The site on this actinomycete dihydrofolate reductase posed a mixed chemical problem. Its helices and loops set aromatic and aliphatic side chains beside polar and charged ones, so a binder had to cover greasy surface without stranding groups that need water or a hydrogen-bonding partner. All structures and binding outcomes here were computer predictions, not measurements.

Target sequence: MKVVAIAAVADNGVIGSGQEMLWHISADFRRFKAVTMGHTLVFGRRTFEQVGKLPGRRHIICTRDPHWSHEGVDVATSLCQAVEMAREAGEEICFVAGGGQIYADAFELCDELDITEVHQSPNGAVRFPAIDPAVWVEVRREPRDGFDFVGYRRRA

Starting nanobody: QVQLVESGGGLVQAGGSLRLSCAASGSIRSINIMGWYRQAPGKERELVAAIRRLSGSTYYADSVKGRFTISRDNAKNTVYLQMNSLKPEDTAVYYCAALKYFEGDPYWGQGTQVTVSS

The two are predicted to dock like this:
Amino acid sequence: MKVVAIAAVADNGVIGSGQEMLWHISADFRRFKAVTMGHTLVFGRRTFEQVGKLPGRRHIICTRDPHWSHEGVDVATSLCQAVEMAREAGEEICFVAGGGQIYADAFELCDELDITEVHQSPNGAVRFPAIDPAVWVEVRREPRDGFDFVGYRRRA
Amino acid sequence: QVQLVESGGGLVQAGGSLRLSCAASGSIRSINIMGWYRQAPGKERELVAAIRRLSGSTYYADSVKGRFTISRDNAKNTVYLQMNSLKPEDTAVYYCAALKYFEGDPYWGQGTQVTVSS
């Protein structure tokens, strides 16, 4: 099973689209849907409460609250448990889709990074882990207007 | 599903003001961004202004900066476009749009006509 972090990251490391243009955000979201369809998504609880259930994907929601539940999602008490639940189900790919704490917890477990690199430096407190080129090799780049879709693989 | 209903369009003299409203209903919890597009006859639909639900960050097209203001009333799930110092070139059908998190296609309203006479 492949563990993939999927995120939009600005030039200054801020997580999320720094672009306010609806059609740029639509293009990123359309790609996210296409890439993740039929696979498992791992969210932190706060992110899931904003995003909601996405059709055609399994949801594993990370929370430390033993009383939290939601119809049609699985609940894990840690990121490690969420990844193991996906592996035990025979998933080929487990996507880690945020938020910031979930990316930080998952980063050492990820085999690949699927990053939308946004060519802005917006204000923001939540940052993606540093993508150290000594650890991560860029293997794909698809240029767009104001952002790129970029794939990274962990170095052998 | 999301339904979007625009109101507030009409005929106004150049230099005048209008306020557009867009009320969202249905599955609105996961809306990431709402905004306004406009389409003049024979032209492509263009983004005018947008506002993010989470951050409140705004976007304005260069042609409307300083004249138009987008705002949101979260309690009513309504977005407003205050249009001041209107020009004949602002004449268009104005469409409300909403994009949910990780959905590729926006939801669209039916549109409201704005006509600015010289």
């Amino acid at each position: 099973m492949k563990v993939v972090a999927i995120a939009a990251v600005a030039d200054n490391g801020v997580i999320g689209s720094g672009q306010e243009m609806l059609w740029h955000i639509s293009a990123d979201f359309r790609r996210f849907k296409a890439v993740t369809m039929g696979h498992t998504l791992v969210f932190g609880r706060r992110t899931f409460e904003q995003v909601g259930k996405l059709p055609g994907r399994r949801h594993i929601i990370c929370t430390r609250d033993p009383h939290w539940s939601h119809e049609g999602v699985d609940v894990a008490t840690s990121l490690c448990q969420a990844v193991e639940m996906a592996r035990e189900a025979g998933e080929e790919i487990c996507f880690v889709a945020g938020g910031g704490q979930i990316y930080a917890d998952a980063f050492e477990l990820c085999d690949e990074l699927d990053i939308t690199e946004v060519h802005q430096s917006p204000n923001g407190a939540v940052r993606f882990p540093a993508i150290d080129p000594a650890v991560w090799v860029e293997v794909r780049r698809e240029p767009r207007d104001g952002f790129d879709f970029v794939g990274y693989r962990r170095r052998a | 599903q999301v339904q979007l209903v625009e109101s507030g369009g009409g005929l106004v003299q150049a230099g005048g003001s209008l306020r557009l409203s867009c009320a969202a209903s249905g599955s609105i919890r996961s809306i990431n961004i709402m905004g306004w597009y406009r389409q003049a006859p024979g032209k492509e639909r263009e983004l005018v202004a947008a506002i993010r639900r989470l951050s409140g960050s705004t976007y304005y097209a260069d042609s409307v900066k300083g004249r138009f203001t987008i705002s949101r009333d979260n309690a009513k799930n309504t977005v407003y476009l205050q249009m001041n110092s209107l020009k004949p070139e602002d004449t268009a059908v104005y469409y409300c749009a909403a994009l949910k998190y990780f959905e590729g296609d926006p939801y669209w309203g039916q549109g409201t006509q704005v006509t600015v006479s010289s």

Numbering runs sequentially along each chain rather than by an antibody scheme, and residues belong to the binder unless assigned to the target. Each variant was built from, and compared with, the incumbent, the best design up to that point.

## Positions 53 and 104

Arg53 to His changed a CDR2 residue with no steady contact, while Gly104 to Asp changed a CDR3 residue whose backbone hydrogen-bonded to target Ser26 and Arg30. The pair greatly weakened predicted binding. No reliable pose emerged, although a side chain at 104 may have crowded the close backbone approach.

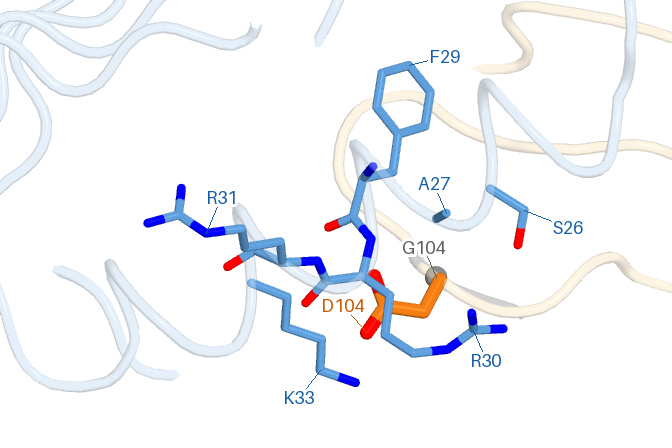
Gly104 to Asp, overlaid on the incumbent's pose near target Ser26 and Arg30, with the old residue gray, the new orange and the target blue. These views use one predicted model apiece and draw its polar contacts as dashes; only those that persist from model to model count as bonds in the text.

## Positions 35 and 57

Gly35 to Met in CDR1 accompanied Ser57 to Thr in CDR2. The glycine had grazed target Leu22, and the serine had no lasting partner. Relative to the incumbent, the variant seemed to disfavor complex formation. Its pose was uncertain, leaving the cause unclear.

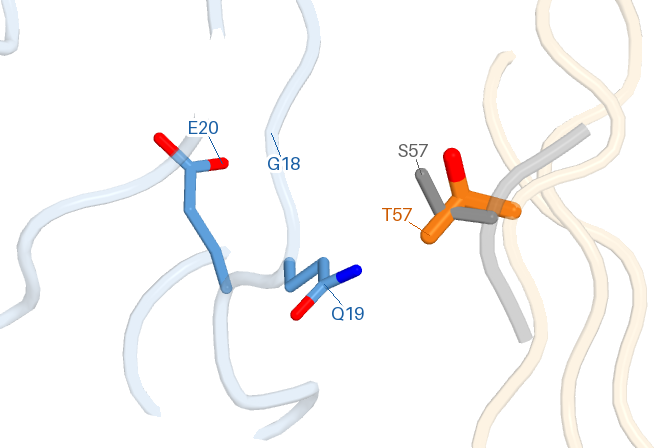
Ser57 to Thr near target Gly18, Gln19 and Glu20.

## Positions 30 and 106

Ser30 to Asn altered a CDR1 contact with target Val51, and Pro106 to Ile a faint CDR3 contact with target Ser26. In the prediction, these mutations helped binding, and the variant became the incumbent. Asn30 kept the valine contact, Ile106 packed against target Trp23 and Ser26, and Ile33 reached target Ile25. Broader nonpolar packing plausibly contributed.

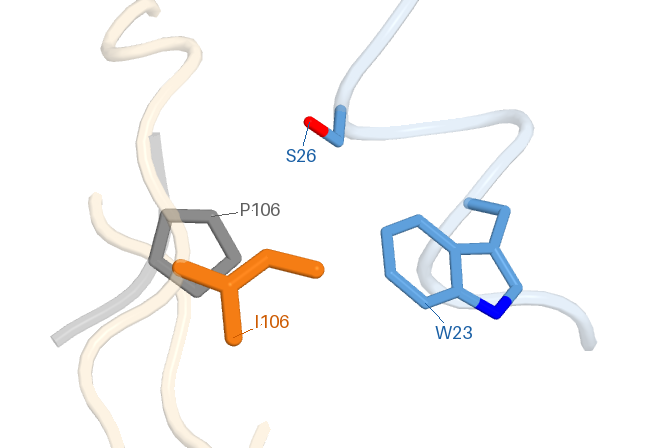
Pro106 to Ile beside target Trp23 and Ser26.

## Positions 29, 32 and 102

Arg29 to Lys, Asn32 to Tyr and Phe102 to Tyr came together. Arg29 had brushed target Gln50, Asn32 had rested on target Phe29, and Phe102 had occupied a pocket of target Phe29, Phe32, Phe43, Val51 and Leu54. The computed verdict was favorable, and all were carried forward. Lys29 made no steady contact, Tyr102 retained the pocket, and Tyr32 spanned target Ile25 and Phe29. That extra coverage may explain the gain, though no mutation was isolated.

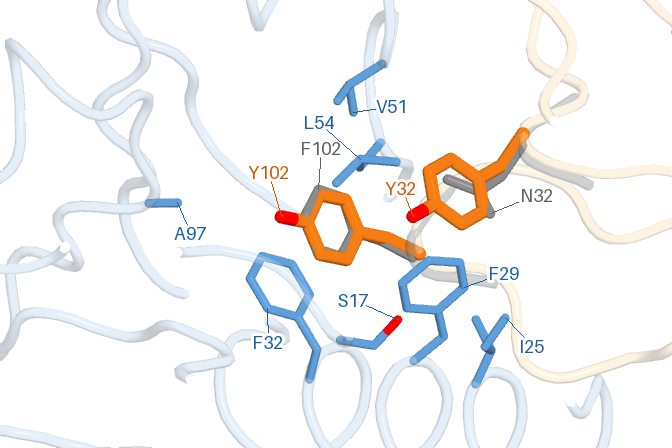
Phe102 to Tyr and Asn32 to Tyr among target Ile25, Phe29, Phe32 and Val51.

## Positions 104 and 106

Gly104 to Glu revisited the backbone contact with target Ser26 and Arg30, alongside Ile106 to Phe, where isoleucine now lay against target Leu22 and Ser26. Predicted binding weakened sharply. Glu104 formed salt bridges with target Arg30 and Lys33, and Phe106 added target Trp23. However, the backbone bond to target Arg30 disappeared, as did Asp105's salt bridge to it and Tyr37's packing on target Trp23. The new ion pairs apparently could not replace the original arrangement.

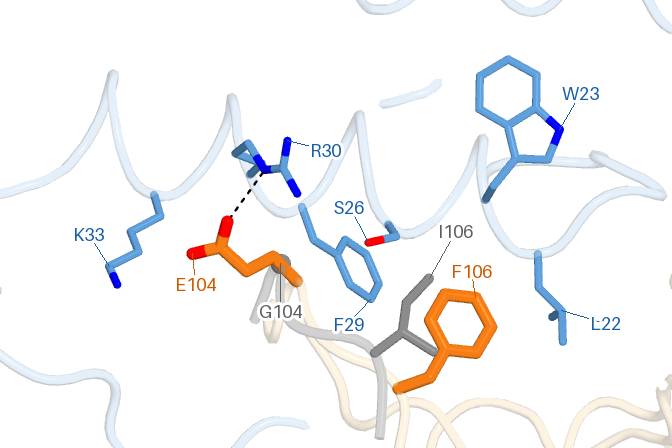
Gly104 to Glu and Ile106 to Phe near target Trp23, Ser26, Arg30 and Lys33.

## Positions 30, 101 and 104

Asn30 to Phe and Tyr101 to Leu joined Gly104 to Lys. Asn30 had hydrogen-bonded to target Val51's backbone, Tyr101 to target Gln50, and Gly104 to target Ser26 and Arg30. The variant appeared to disfavor the modelled complex strongly. It gave no dependable pose; lost hydrogen bonds and crowding at 104 were both possible causes.

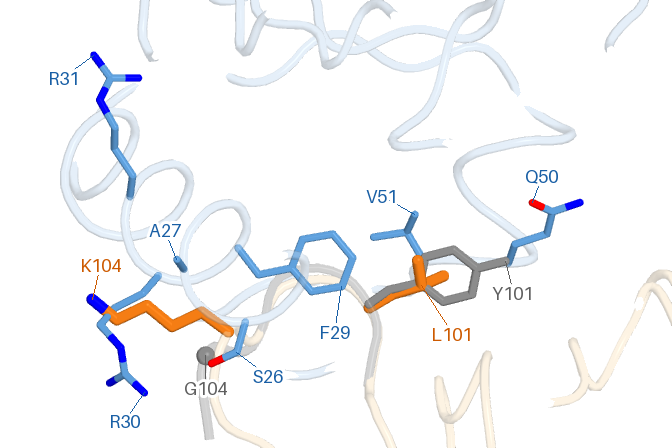
Tyr101 to Leu and Gly104 to Lys, overlaid on the incumbent's pose near target Arg30, Gln50 and Val51.

## Positions 98, 102 and 103

Ala98 to Ile, Tyr102 to Gln and Glu103 to Leu all fell in CDR3. Ala98 lacked steady contacts, Tyr102 filled the hydrophobic pocket, and Glu103 skimmed target Phe29. The combination badly hurt predicted binding. No pose was convincing, but a polar amide seemed a poor substitute for a ring among the target's phenylalanines.

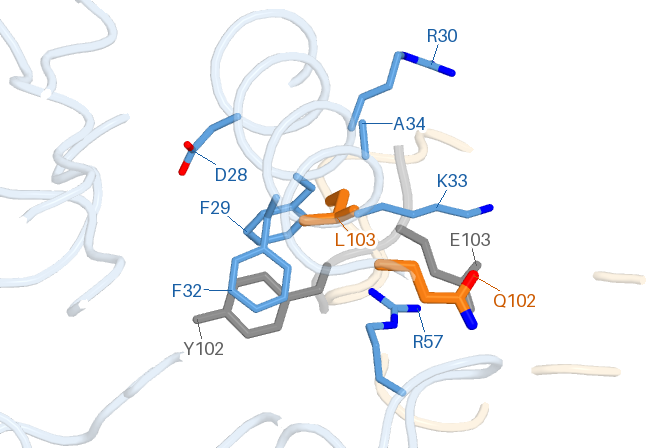
Tyr102 to Gln and Glu103 to Leu, overlaid on the incumbent's pose near target Phe29, Arg30 and Phe32.

## Positions 32, 99 and 101

Tyr32 to Leu and Leu99 to Gln replaced residues covering target Ile25 and Phe29, with Leu99 also touching target Ser26. Tyr101 to Phe removed the hydroxyl from a partner of target Gln50. The computed call was strongly unfavorable. Without a trustworthy pose, poorer coverage of the greasy helix face was only a plausible explanation.

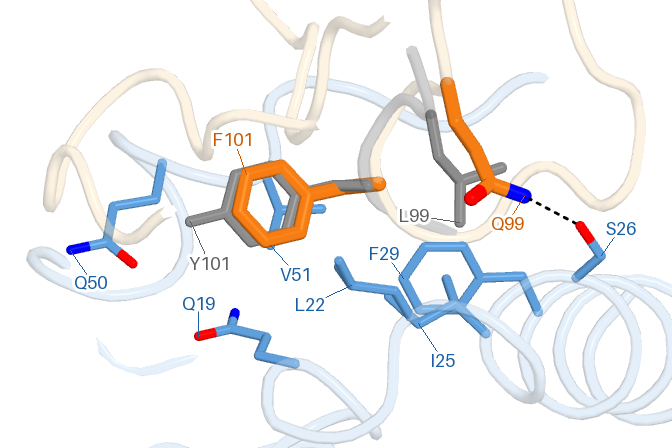
Leu99 to Gln and Tyr101 to Phe near target Ile25, Phe29 and Gln50.

## Positions 32 and 104

Tyr32 to Phe altered the ring on target Ile25 and Phe29, and Gly104 to Ala added a methyl beside target Ser26 and Arg30. These mutations weakened predicted binding. Phe32 preserved the packing, but Ala104 lost the backbone bond to target Arg30, and Asp105 lost its salt bridge. Glutamate had brought the same losses, suggesting that even a small side chain intruded here.

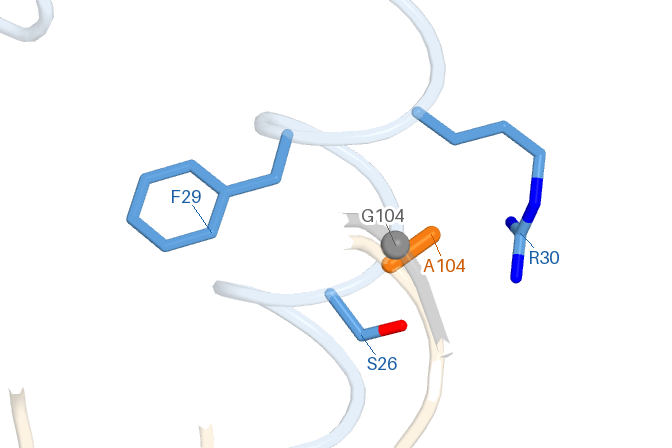
Gly104 to Ala beside target Ser26, Phe29 and Arg30.

## Positions 99, 101 and 102

Leu99 to Ile, Tyr101 to Phe and Tyr102 to Trp changed the residues on the target's helix face, on its Gln50 and Val51, and in its pocket, respectively. Complex formation seemed essentially unaffected in the model, and the incumbent stayed. Ile99 added target Leu22, while Trp102 exchanged target Phe43 for Thr47 and Ala97. Phe101 lost target Gln50, and Asn30 lost its backbone bond to target Val51. Added packing may have offset lost hydrogen bonds.

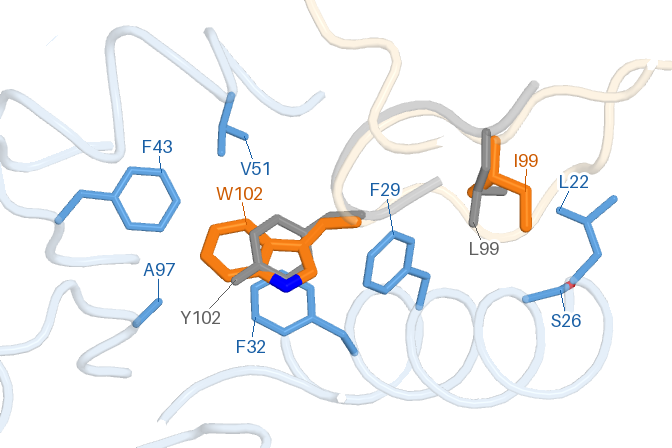
Tyr102 to Trp and Leu99 to Ile among target Leu22, Phe29, Phe32 and Ala97.

## Positions 101 and 102

Tyr101 to Lys and Tyr102 to Thr removed the rings from target Gln50 and Val51 and from the adjoining pocket. This severely hurt predicted binding. No credible pose remained, consistent with a need for aromatic bulk at one or both positions.

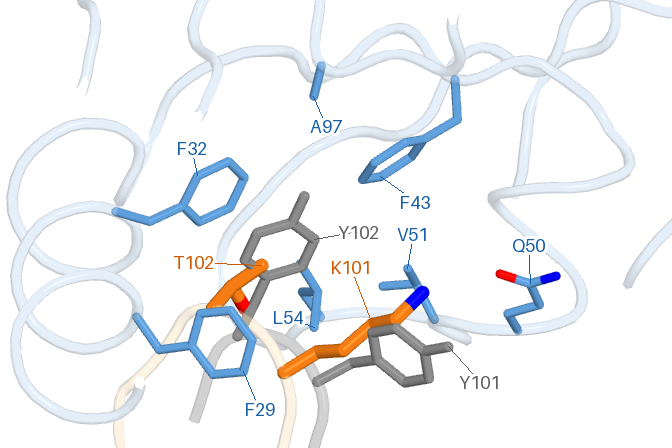
Tyr102 to Thr and Tyr101 to Lys, overlaid on the incumbent's pose near target Phe29, Phe32, Gln50 and Val51.

## Positions 54 and 59

In CDR2, Leu54 to Ser and Tyr59 to Phe changed residues packed on target Gln50 and Glu20, respectively. The prediction was favorable, making this variant the incumbent. Phe59 kept its contact, Ser54 hydrogen-bonded to target Gln50, and Asn30 gained a bond to that glutamine's backbone. A smaller residue at 54 may have suited this polar edge.

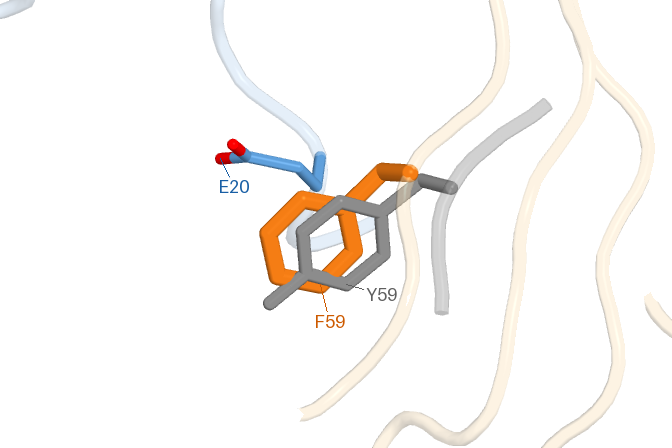
Tyr59 to Phe beside target Glu20.

## Positions 33 and 52

Ile33 to Trp enlarged a CDR1 residue packed on target Ile25, while Arg52 to His replaced a CDR2 hydrogen-bond donor to target Gln19's backbone. Predicted binding became much weaker. The pose was unresolved, though tryptophan may have been too bulky.

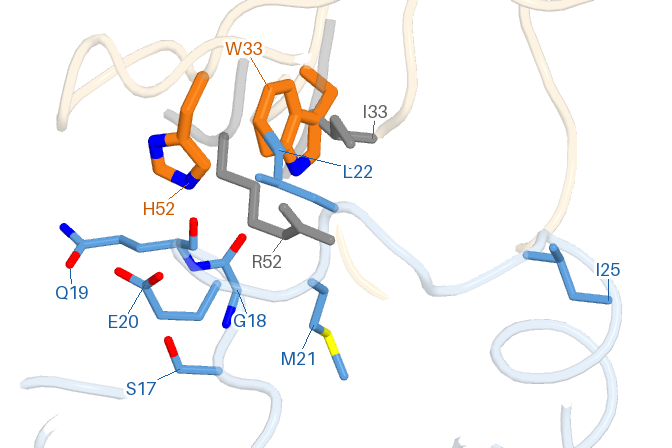
Arg52 to His and Ile33 to Trp near target Gln19, Leu22 and Ile25.

## Positions 33 and 103

Ile33 to Ser shrank the same partner of target Ile25, and Glu103 to Lys reversed a charge that grazed target Phe29. The modelled complex seemed heavily disfavored. With no secure pose, either lost packing or repulsion from nearby target Arg30 could have been responsible.

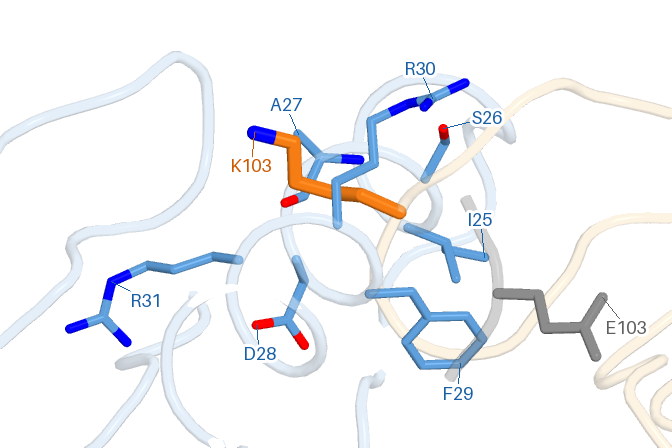
Glu103 to Lys, overlaid on the incumbent's pose near target Phe29, Arg30 and Arg31.

## Positions 30 and 52

Asn30 to Ser and Arg52 to Tyr replaced residues bonded to the target backbone, the former at Gln50 and Val51, the latter at Gln19. The pair neither helped nor hurt predicted binding appreciably, and was not retained. Ser30 made only glancing contact, whereas Tyr52 kept the backbone bond and added one to target Ser17, perhaps compensating.

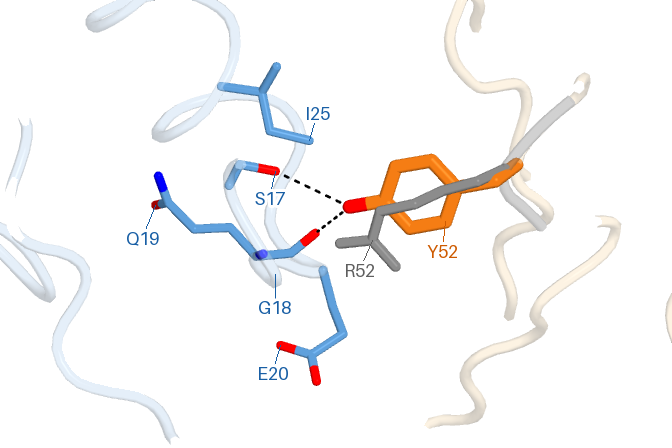
Arg52 to Tyr beside target Ser17 and Gln19.

## Positions 30 and 97

Asn30 to Leu removed the amide bonded to target Gln50 and Val51, and Ala97 to Arg enlarged a CDR3 residue that brushed target Leu22. The computed verdict was very unfavorable. No firm pose emerged. Since serine had been tolerated at 30, awkward bulk at either position seemed likelier than lost hydrogen bonds alone.

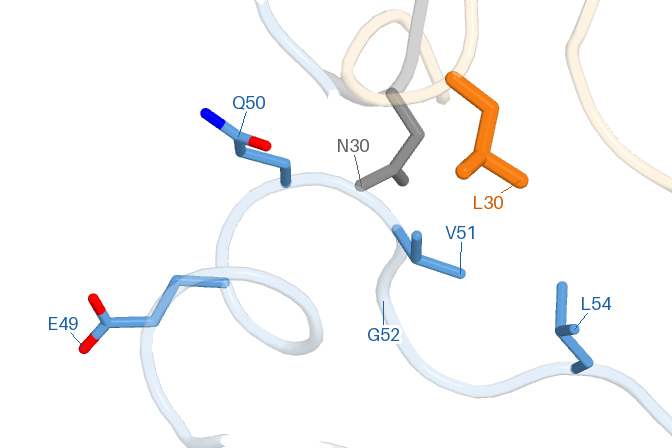
Asn30 to Leu near target Gln50 and Val51.

## Positions 52 and 54

Arg52 to Leu and Ser54 to Ala replaced hydrogen-bonding partners of target Gln19's backbone and target Gln50, respectively. The mutations strengthened predicted binding and were kept. Leu52 had no steady contact, Ala54 only grazed target Gln50, and Asn30 lost its bond to that residue's backbone, while framework Trp108 gained target Leu22. These contacts did not readily explain the improvement, but the peripheral hydrogen bonds appeared dispensable.

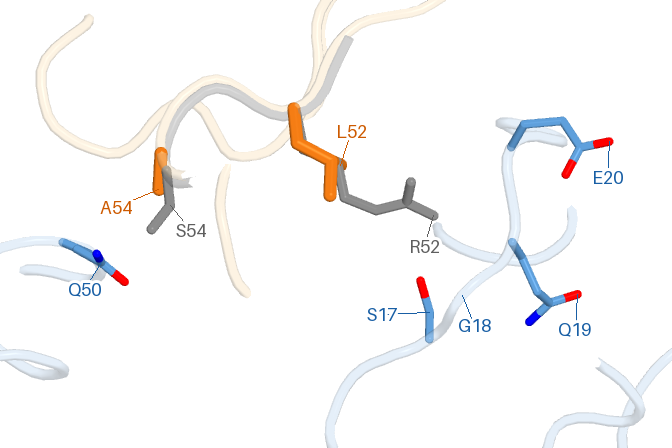
Arg52 to Leu and Ser54 to Ala near target Gln19 and Gln50.

## What the predictions favored

That variant was the overall best, with a confidently modelled interface and far better predicted binding than the start. It carried Lys29, Asn30, Tyr32, Leu52, Ala54, Phe59, Tyr102 and Ile106.

Final design: QVQLVESGGGLVQAGGSLRLSCAASGSIKNIYIMGWYRQAPGKERELVAAILRASGSTFYADSVKGRFTISRDNAKNTVYLQMNSLKPEDTAVYYCAALKYYEGDIYWGQGTQVTVSS

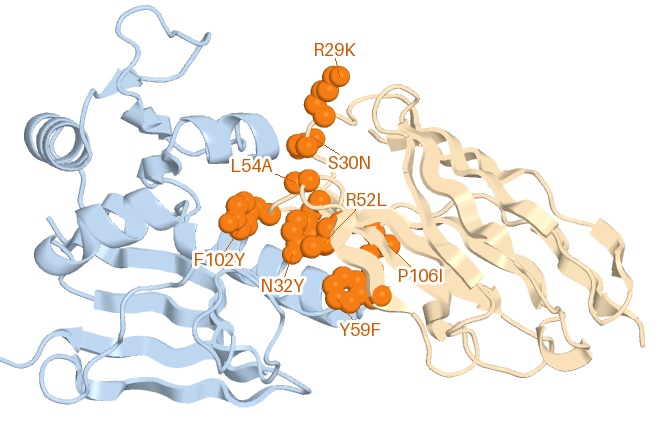
The final complex, with the target pale blue, the binder pale orange and side chains differing from the start as orange spheres.

Because mutations came in groups, individual preferences remained inferences. The predictions favored an aromatic residue at 102 in the target's phenylalanine-rich pocket, with another at 101 against target Val51. Tyr32, Ile33 and leucine or isoleucine at 99 covered the helix face around target Ile25 and Phe29, while Ile106 and framework Tyr37 and Trp108 gathered around target Leu22. Glycine at 104 allowed backbone bonds to target Ser26 and Arg30, beside Asp105's salt bridge to that arginine.

At the margins, the predictions favored a small polar residue at 30 and a small one at 54, and needed no arginine at 52. They argued against any tested side chain at 104, nonaromatic polar replacements at 99, 101 and 102, large size changes at 33, and added bulk at 30, 35 or 97.